# Nanobody mutations against spinach Protein GOS9-like

The target is Protein GOS9-like from Spinacia oleracea.

Target sequence: MAQLAAQSQGVEKYGPYGCQTGQPWSMMLEPCESLCELIIKTGAVVDSITFVTTKCRRKFGGNGGNAEHKVTLQCGEHVTNISGAIGEWHKNVDVTKLKIHTNLCKDGYGPYGGGPYTKYLYDFSSEVPSNGRVVGFFGTLENSYVQSIGLYVKKEC

Starting nanobody, numbered sequentially along the chain: EVQLVESGGGVVQPGGSLRLSCAASGFGTNIDNMYWYRQAAGIERELIASISIGGSADYVDSVKGRFTISRDNSENTMYLQMNSLRAEDTGLYYCTALIGITGTGVNIYNDYWGQGTLVTVSS

All structures and binding effects described here are computed, not measured.

## L98V/Y109I

What happens when two binder CDR3 residues become smaller and beta-branched? Predicted affinity decreases sharply. Binder L98 originally rests against target R57 and R58, while binder Y109 lies against target K59 and shares a backbone hydrogen bond with it. The mutant cannot be placed reliably, perhaps because this packing suffers, so the starting design stays.

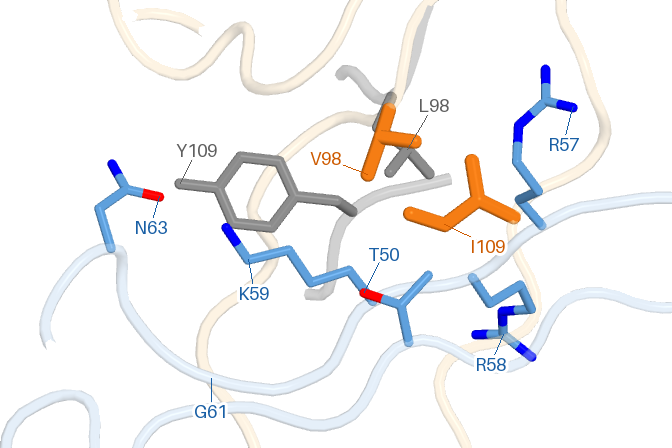
L98V/Y109I on the earlier pose, with old side chains gray, new ones orange, and target R57, R58 and K59 blue. These views use one predicted model apiece and draw its polar contacts as dashes; the discussion ignores those that don't recur across predictions.

## I101V/N110K

What does I101V/N110K do in CDR3? It brings a predicted gain. Binder position 101 has no steady contact either way, while 110 trades a hydrogen bond to target R58 for packing against it. Binder D111 switches its salt bridge from target R57 to R58, and binder D58 loses one to target K70. The rearrangement around R58 may help, though neither mutation is isolated. Both are carried forward.

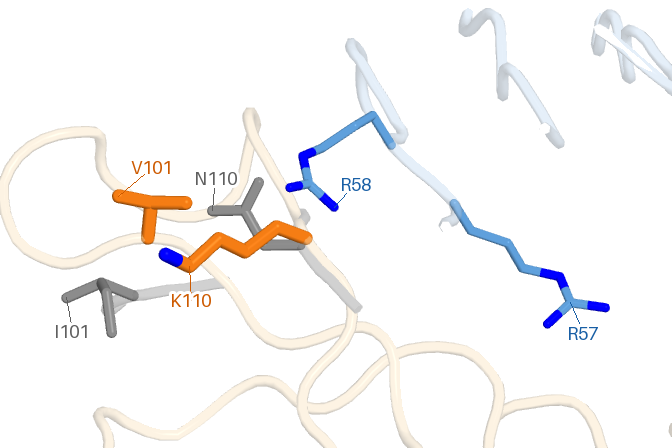
I101V/N110K with target R57 and R58.

## D32E/D111N

How do conservative mutations in CDR1 and CDR3 fare? They are predicted to be strongly deleterious. Binder D32 and D111 form salt bridges with target K59 and R58, respectively. Lengthening one and neutralizing the other may disturb these pairings, and no dependable binding mode emerges.

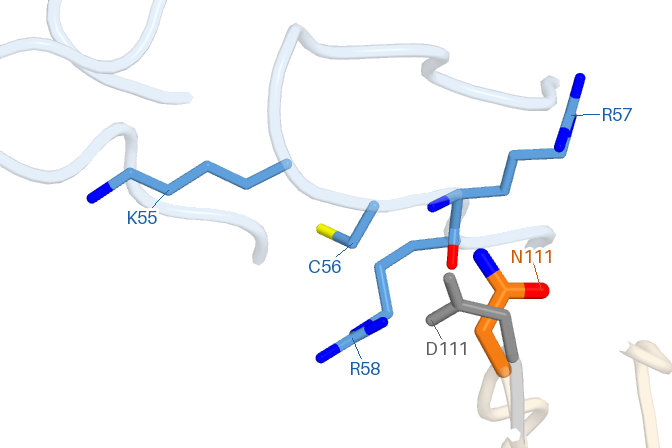
D111N on the earlier pose, near target C56, R57 and R58.

## V106L

What does an extra carbon at CDR3 position 106 do? Predicted affinity decreases. Neither side chain steadily touches the target here, and binder framework residue Y37 gains packing against target R57, so the contacts do not explain the loss. The binder keeps V106.

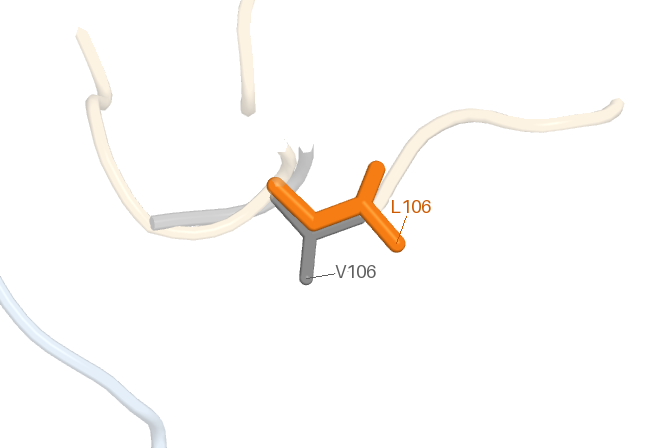
V106L, with no target residue close enough to draw.

## D32E/D111S

What if D32E is paired with D111S? The predicted loss is large, and the binder's placement becomes uncertain. Serine cannot reproduce the salt bridge to target R58, but D32E, facing target K59, could be responsible in both designs that contain it.

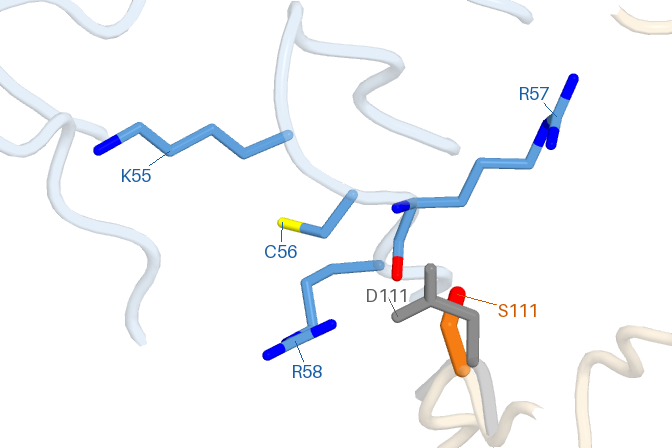
D111S on the earlier pose, beside target C56, R57 and R58.

## Y109Q

How does glutamine compare with tyrosine at binder position 109? Predicted affinity decreases steeply, and no reliable complex is modelled. Glutamine could in principle keep the backbone hydrogen bond to target K59, so this single mutation suggests that the ring's packing against that lysine matters.

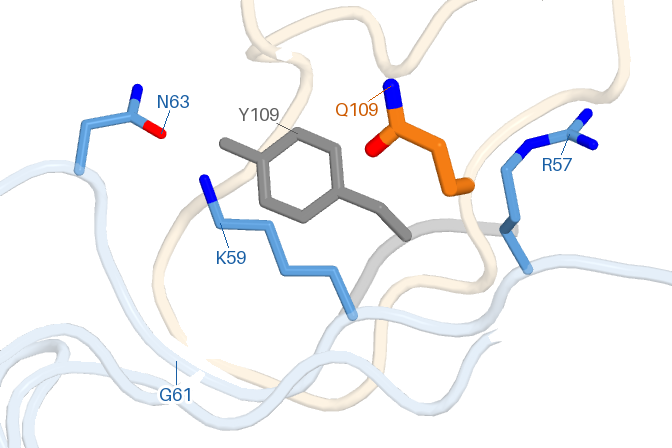
Y109Q with target R57, K59, G61 and N63.

## T104H/N107K

What follows from two larger polar residues in CDR3? A large predicted loss follows, with no clear binding mode. Binder T104 only grazes target Q23, whereas binder N107 hydrogen-bonds to the target's G61 backbone and S144. Lysine may fit poorly between these loops, though T104H could also contribute.

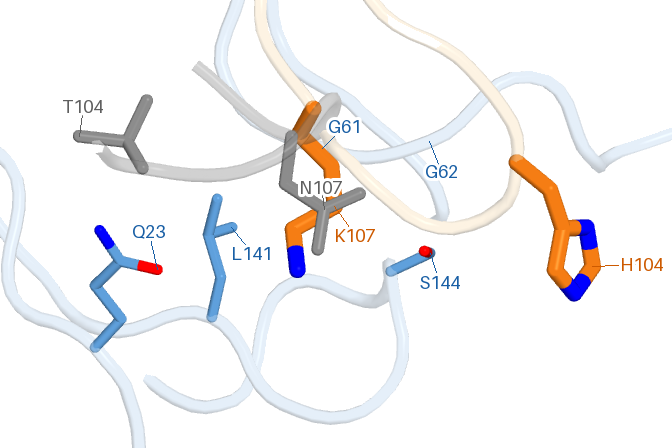
T104H/N107K with target Q23, G61, G62 and S144.

## L98Y/D111W

What do aromatic rings at binder positions 98 and 111 do? They are predicted to be highly deleterious, leaving the complex uncertain. Binder L98 contacts target R57, and binder D111 engages target C56, R57 and R58. The rings may crowd this stretch, and tryptophan also removes a complementary charge.

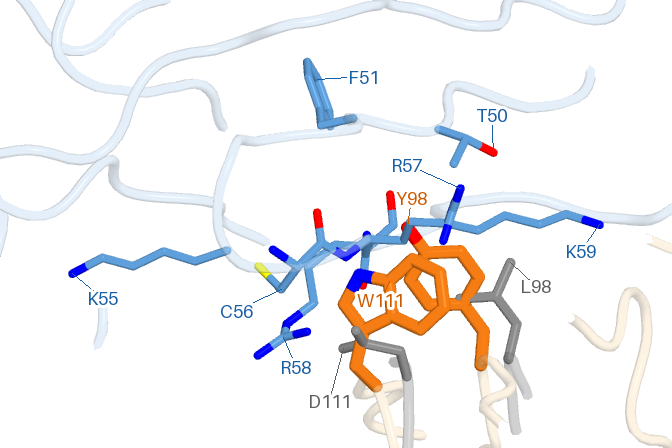
L98Y/D111W on the earlier pose, with target C56, R57, R58 and K59.

## G100E/K110E

How does CDR3 respond to two glutamates? Predicted affinity increases. Binder position 100 has no steady contact before or after, and 110 gives up packing against target R58 to merely brush R57. Binder D111 returns its salt bridge from target R58 to R57. Added negative charge may suit this basic patch, but the pair cannot show which mutation helps. This becomes the best design so far.

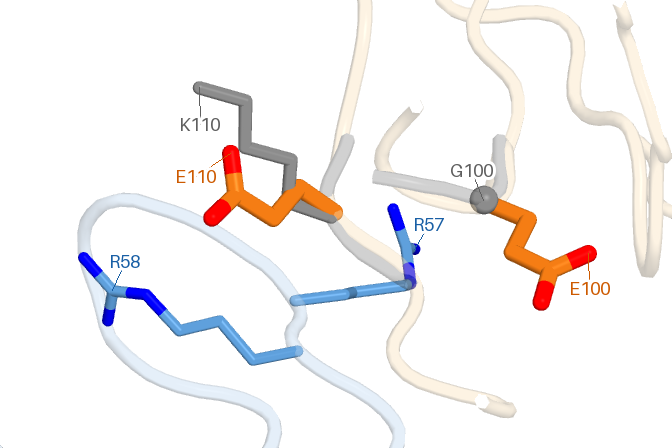
G100E/K110E with target R57 and R58.

## I108L/D111M

What is the effect of I108L/D111M in CDR3? The predicted loss is large, and the binder sits differently. Binder I108 contacts target F60, but L108 meets target G10 instead, and binder M111 has no steady partner. Losing the aspartate's bonds to target R57 may release the loop, although the leucine could share responsibility.

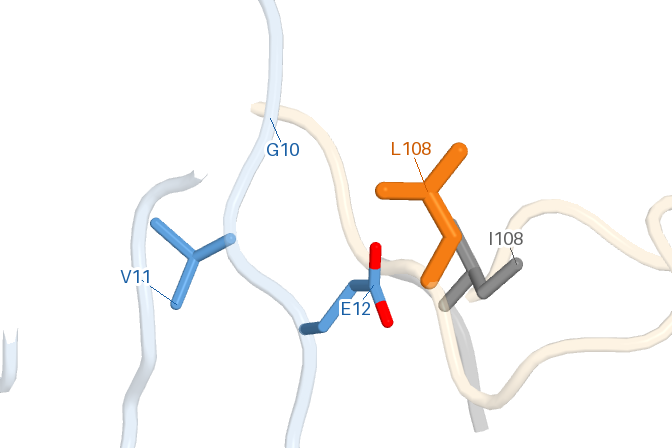
I108L with the old binder laid onto the new pose, near target G10, V11 and E12.

## N107V/Y109Q

What happens when N107V accompanies Y109Q? Predicted affinity decreases greatly, and the binder finds no dependable position. Valine has no polar side chain to offer target S144, and Y109Q, beside target K59, already gives a large predicted loss alone. The valine's own effect is therefore unclear.

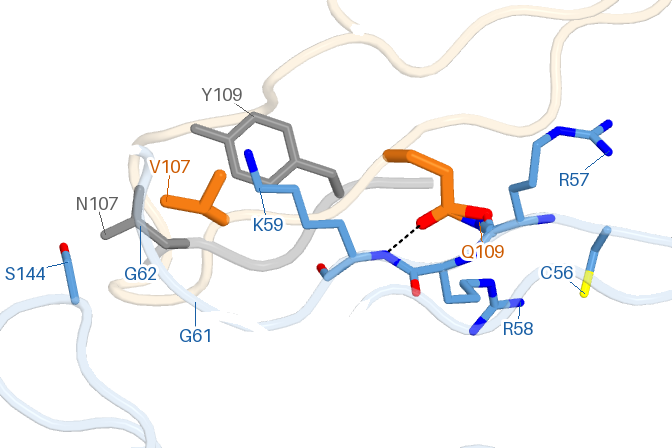
N107V/Y109Q with target K59, G61, G62 and S144.

## N107T/D111H

How do other polar residues fare at binder positions 107 and 111? The pair is predicted to be strongly deleterious, with no trustworthy placement. Threonine may not reach target S144 as asparagine does, and histidine cannot replace the aspartate's salt bridge to target R57.

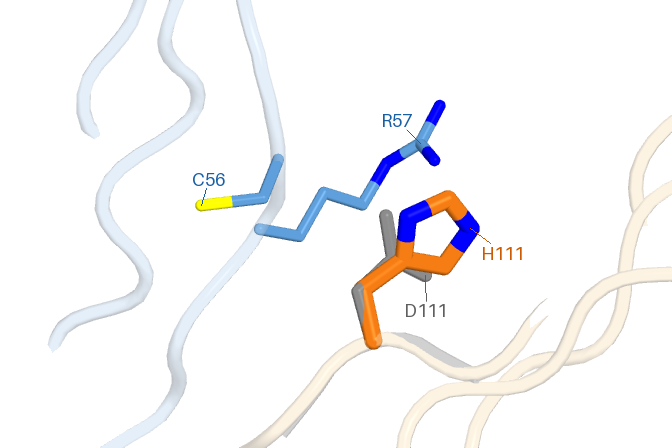
D111H on the earlier pose, beside target C56 and R57.

## L98Y/Y109D

What if the binder gains a tyrosine at 98 and an aspartate at 109? The result is a large predicted loss and an unresolved binding mode. The original residues lie against target R57 and K59, respectively. An acid near the lysine might seem suitable, but any attraction apparently fails to offset the altered packing.

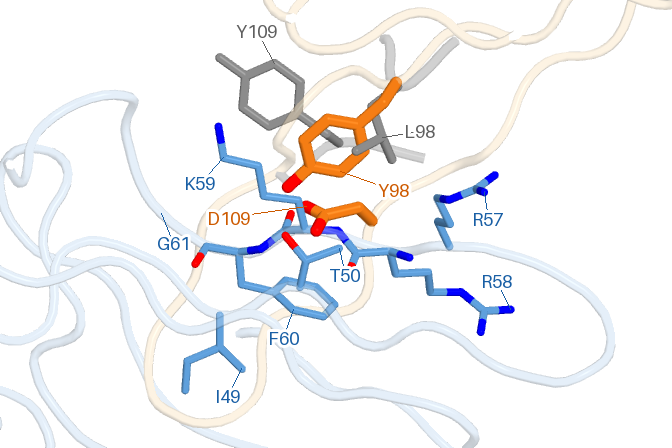
L98Y/Y109D on the earlier pose, with target R57, R58, K59 and F60.

## L98D/Y109P

What do aspartate and proline do at the same positions? Predicted affinity decreases sharply, and the complex cannot be modelled reliably. Aspartate removes hydrophobic surface beside target R57. Proline lacks a backbone NH and may disrupt pairing with the target strand at K59.

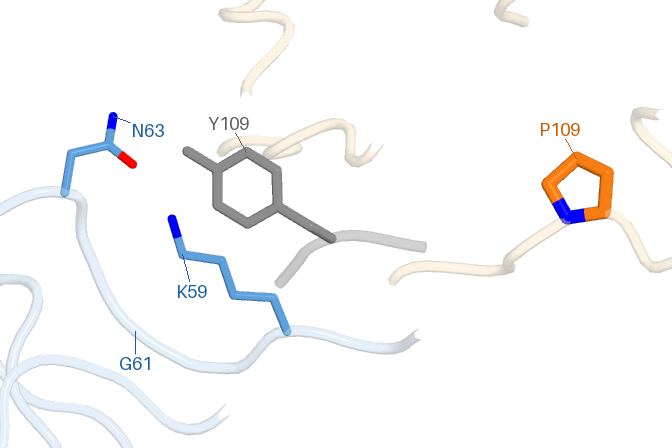
Y109P on the earlier pose, near target K59, G61 and N63.

## Y35H/Y109E

What comes of replacing one tyrosine in CDR1 and another in CDR3? The predicted loss is large, with no settled placement. Binder Y35 and Y109 lie against target R57 and K59, and the replacements probably cover those long side chains less well.

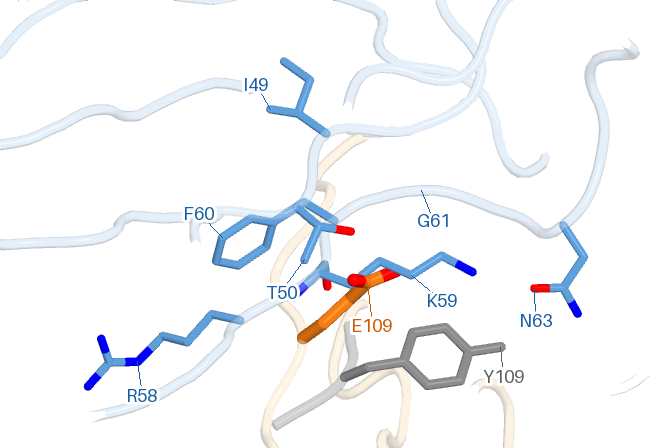
Y109E on the earlier pose, with target R58, K59, F60 and G61.

## I108T

How does threonine compare with isoleucine at binder position 108? It is predicted to be highly deleterious. Both residues touch target F60, but threonine is smaller and polar, which suggests that the aromatic ring needs a substantial hydrophobic partner.

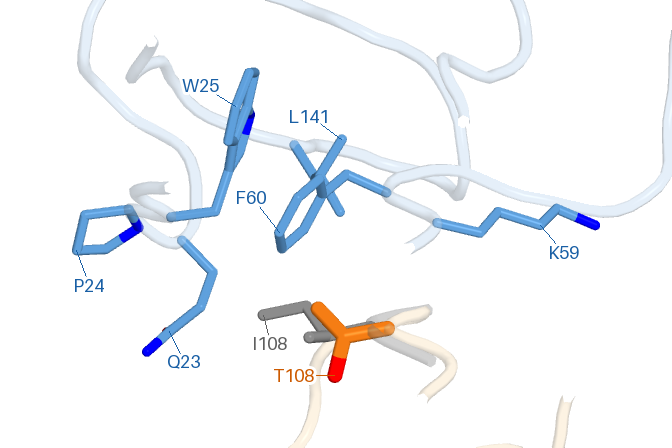
I108T with target W25, F60 and L141.

## Y35W/T104W

What do tryptophans in CDR1 and CDR3 bring? Predicted affinity decreases greatly. Binder position 35 still rests against target R57, and binder position 104 has no steady contact before or after. The contacts leave this result unexplained, and the best design so far stays unchanged.

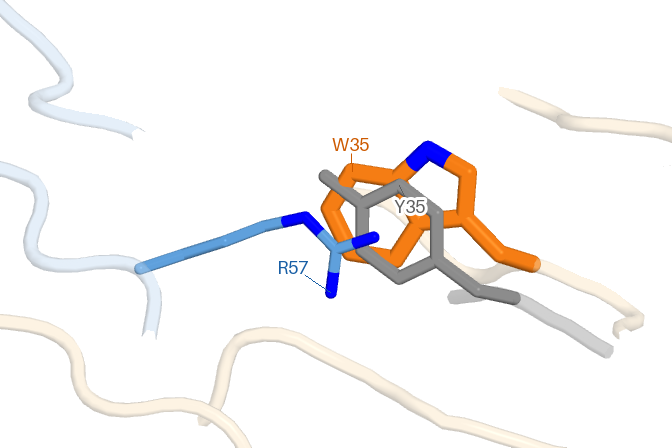
Y35W beside target R57.

## E110K

What happens when binder position 110 returns to lysine? The mutation is predicted to be beneficial and is kept. Whereas glutamate only skims target R57, lysine lies against target R58 despite their like charges. Binder D111 shifts its salt bridge from target R57 to R58, and binder N107 gains packing against target S144. These contacts may outweigh the repulsion.

This design differs from the I101V/N110K design only by G100E, so that mutation appears to account for the predicted gain of G100E/K110E. No direct contact explains why.

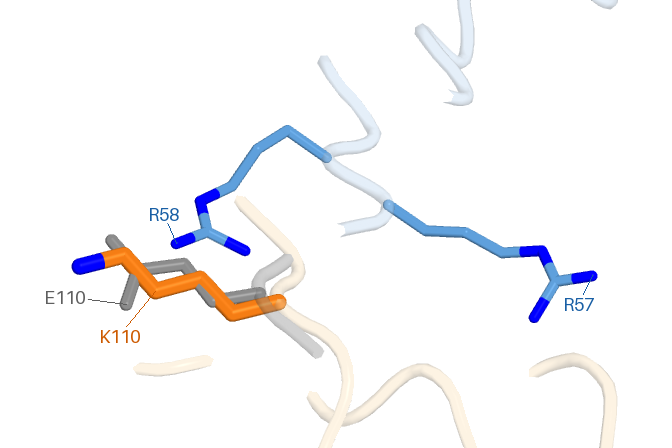
E110K with target R57 and R58.

## G100E/I101V/N110K

The best design overall carries these three mutations, with a large predicted gain over the start and a confidently modelled interface.

Its sequence is: EVQLVESGGGVVQPGGSLRLSCAASGFGTNIDNMYWYRQAAGIERELIASISIGGSADYVDSVKGRFTISRDNSENTMYLQMNSLRAEDTGLYYCTALIEVTGTGVNIYKDYWGQGTLVTVSS

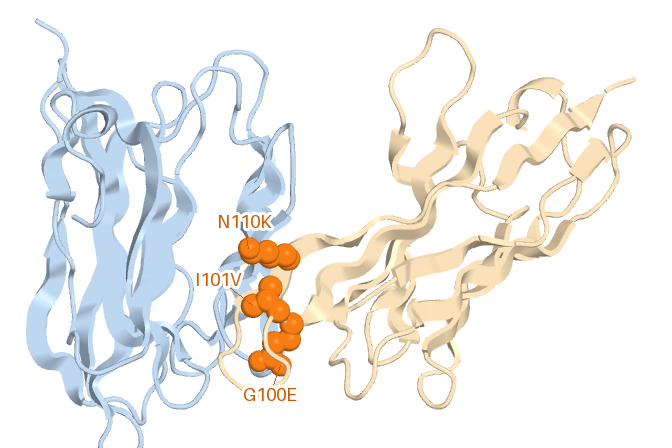
The whole complex, with the target pale blue, the binder pale orange and the G100E/I101V/N110K side chains as orange spheres.

The predictions favor a binder whose CDR3 residues 107 to 111 run along target C56 to G62, held by backbone hydrogen bonds. On the binder, they favor asparagine at 107 for target G61 and S144, hydrophobic isoleucine at 108 for target F60, and aromatic tyrosine at 109 for target K59. Lysine at 110 and acidic aspartate at 111 suit the target's R57 and R58.

Around this core, binder Y35, Y37 and L98 surround target R57, binder D32 pairs with target K59, and binder V106 now contacts target Q23. Glutamate is preferred over glycine at binder position 100.

The clearest mutations to avoid are I108T, Y109Q and, less severely, V106L, each a predicted loss alone. Replacing binder D32, Y35, L98, T104, N107 or D111 is also disfavored, although that evidence comes only from paired mutations.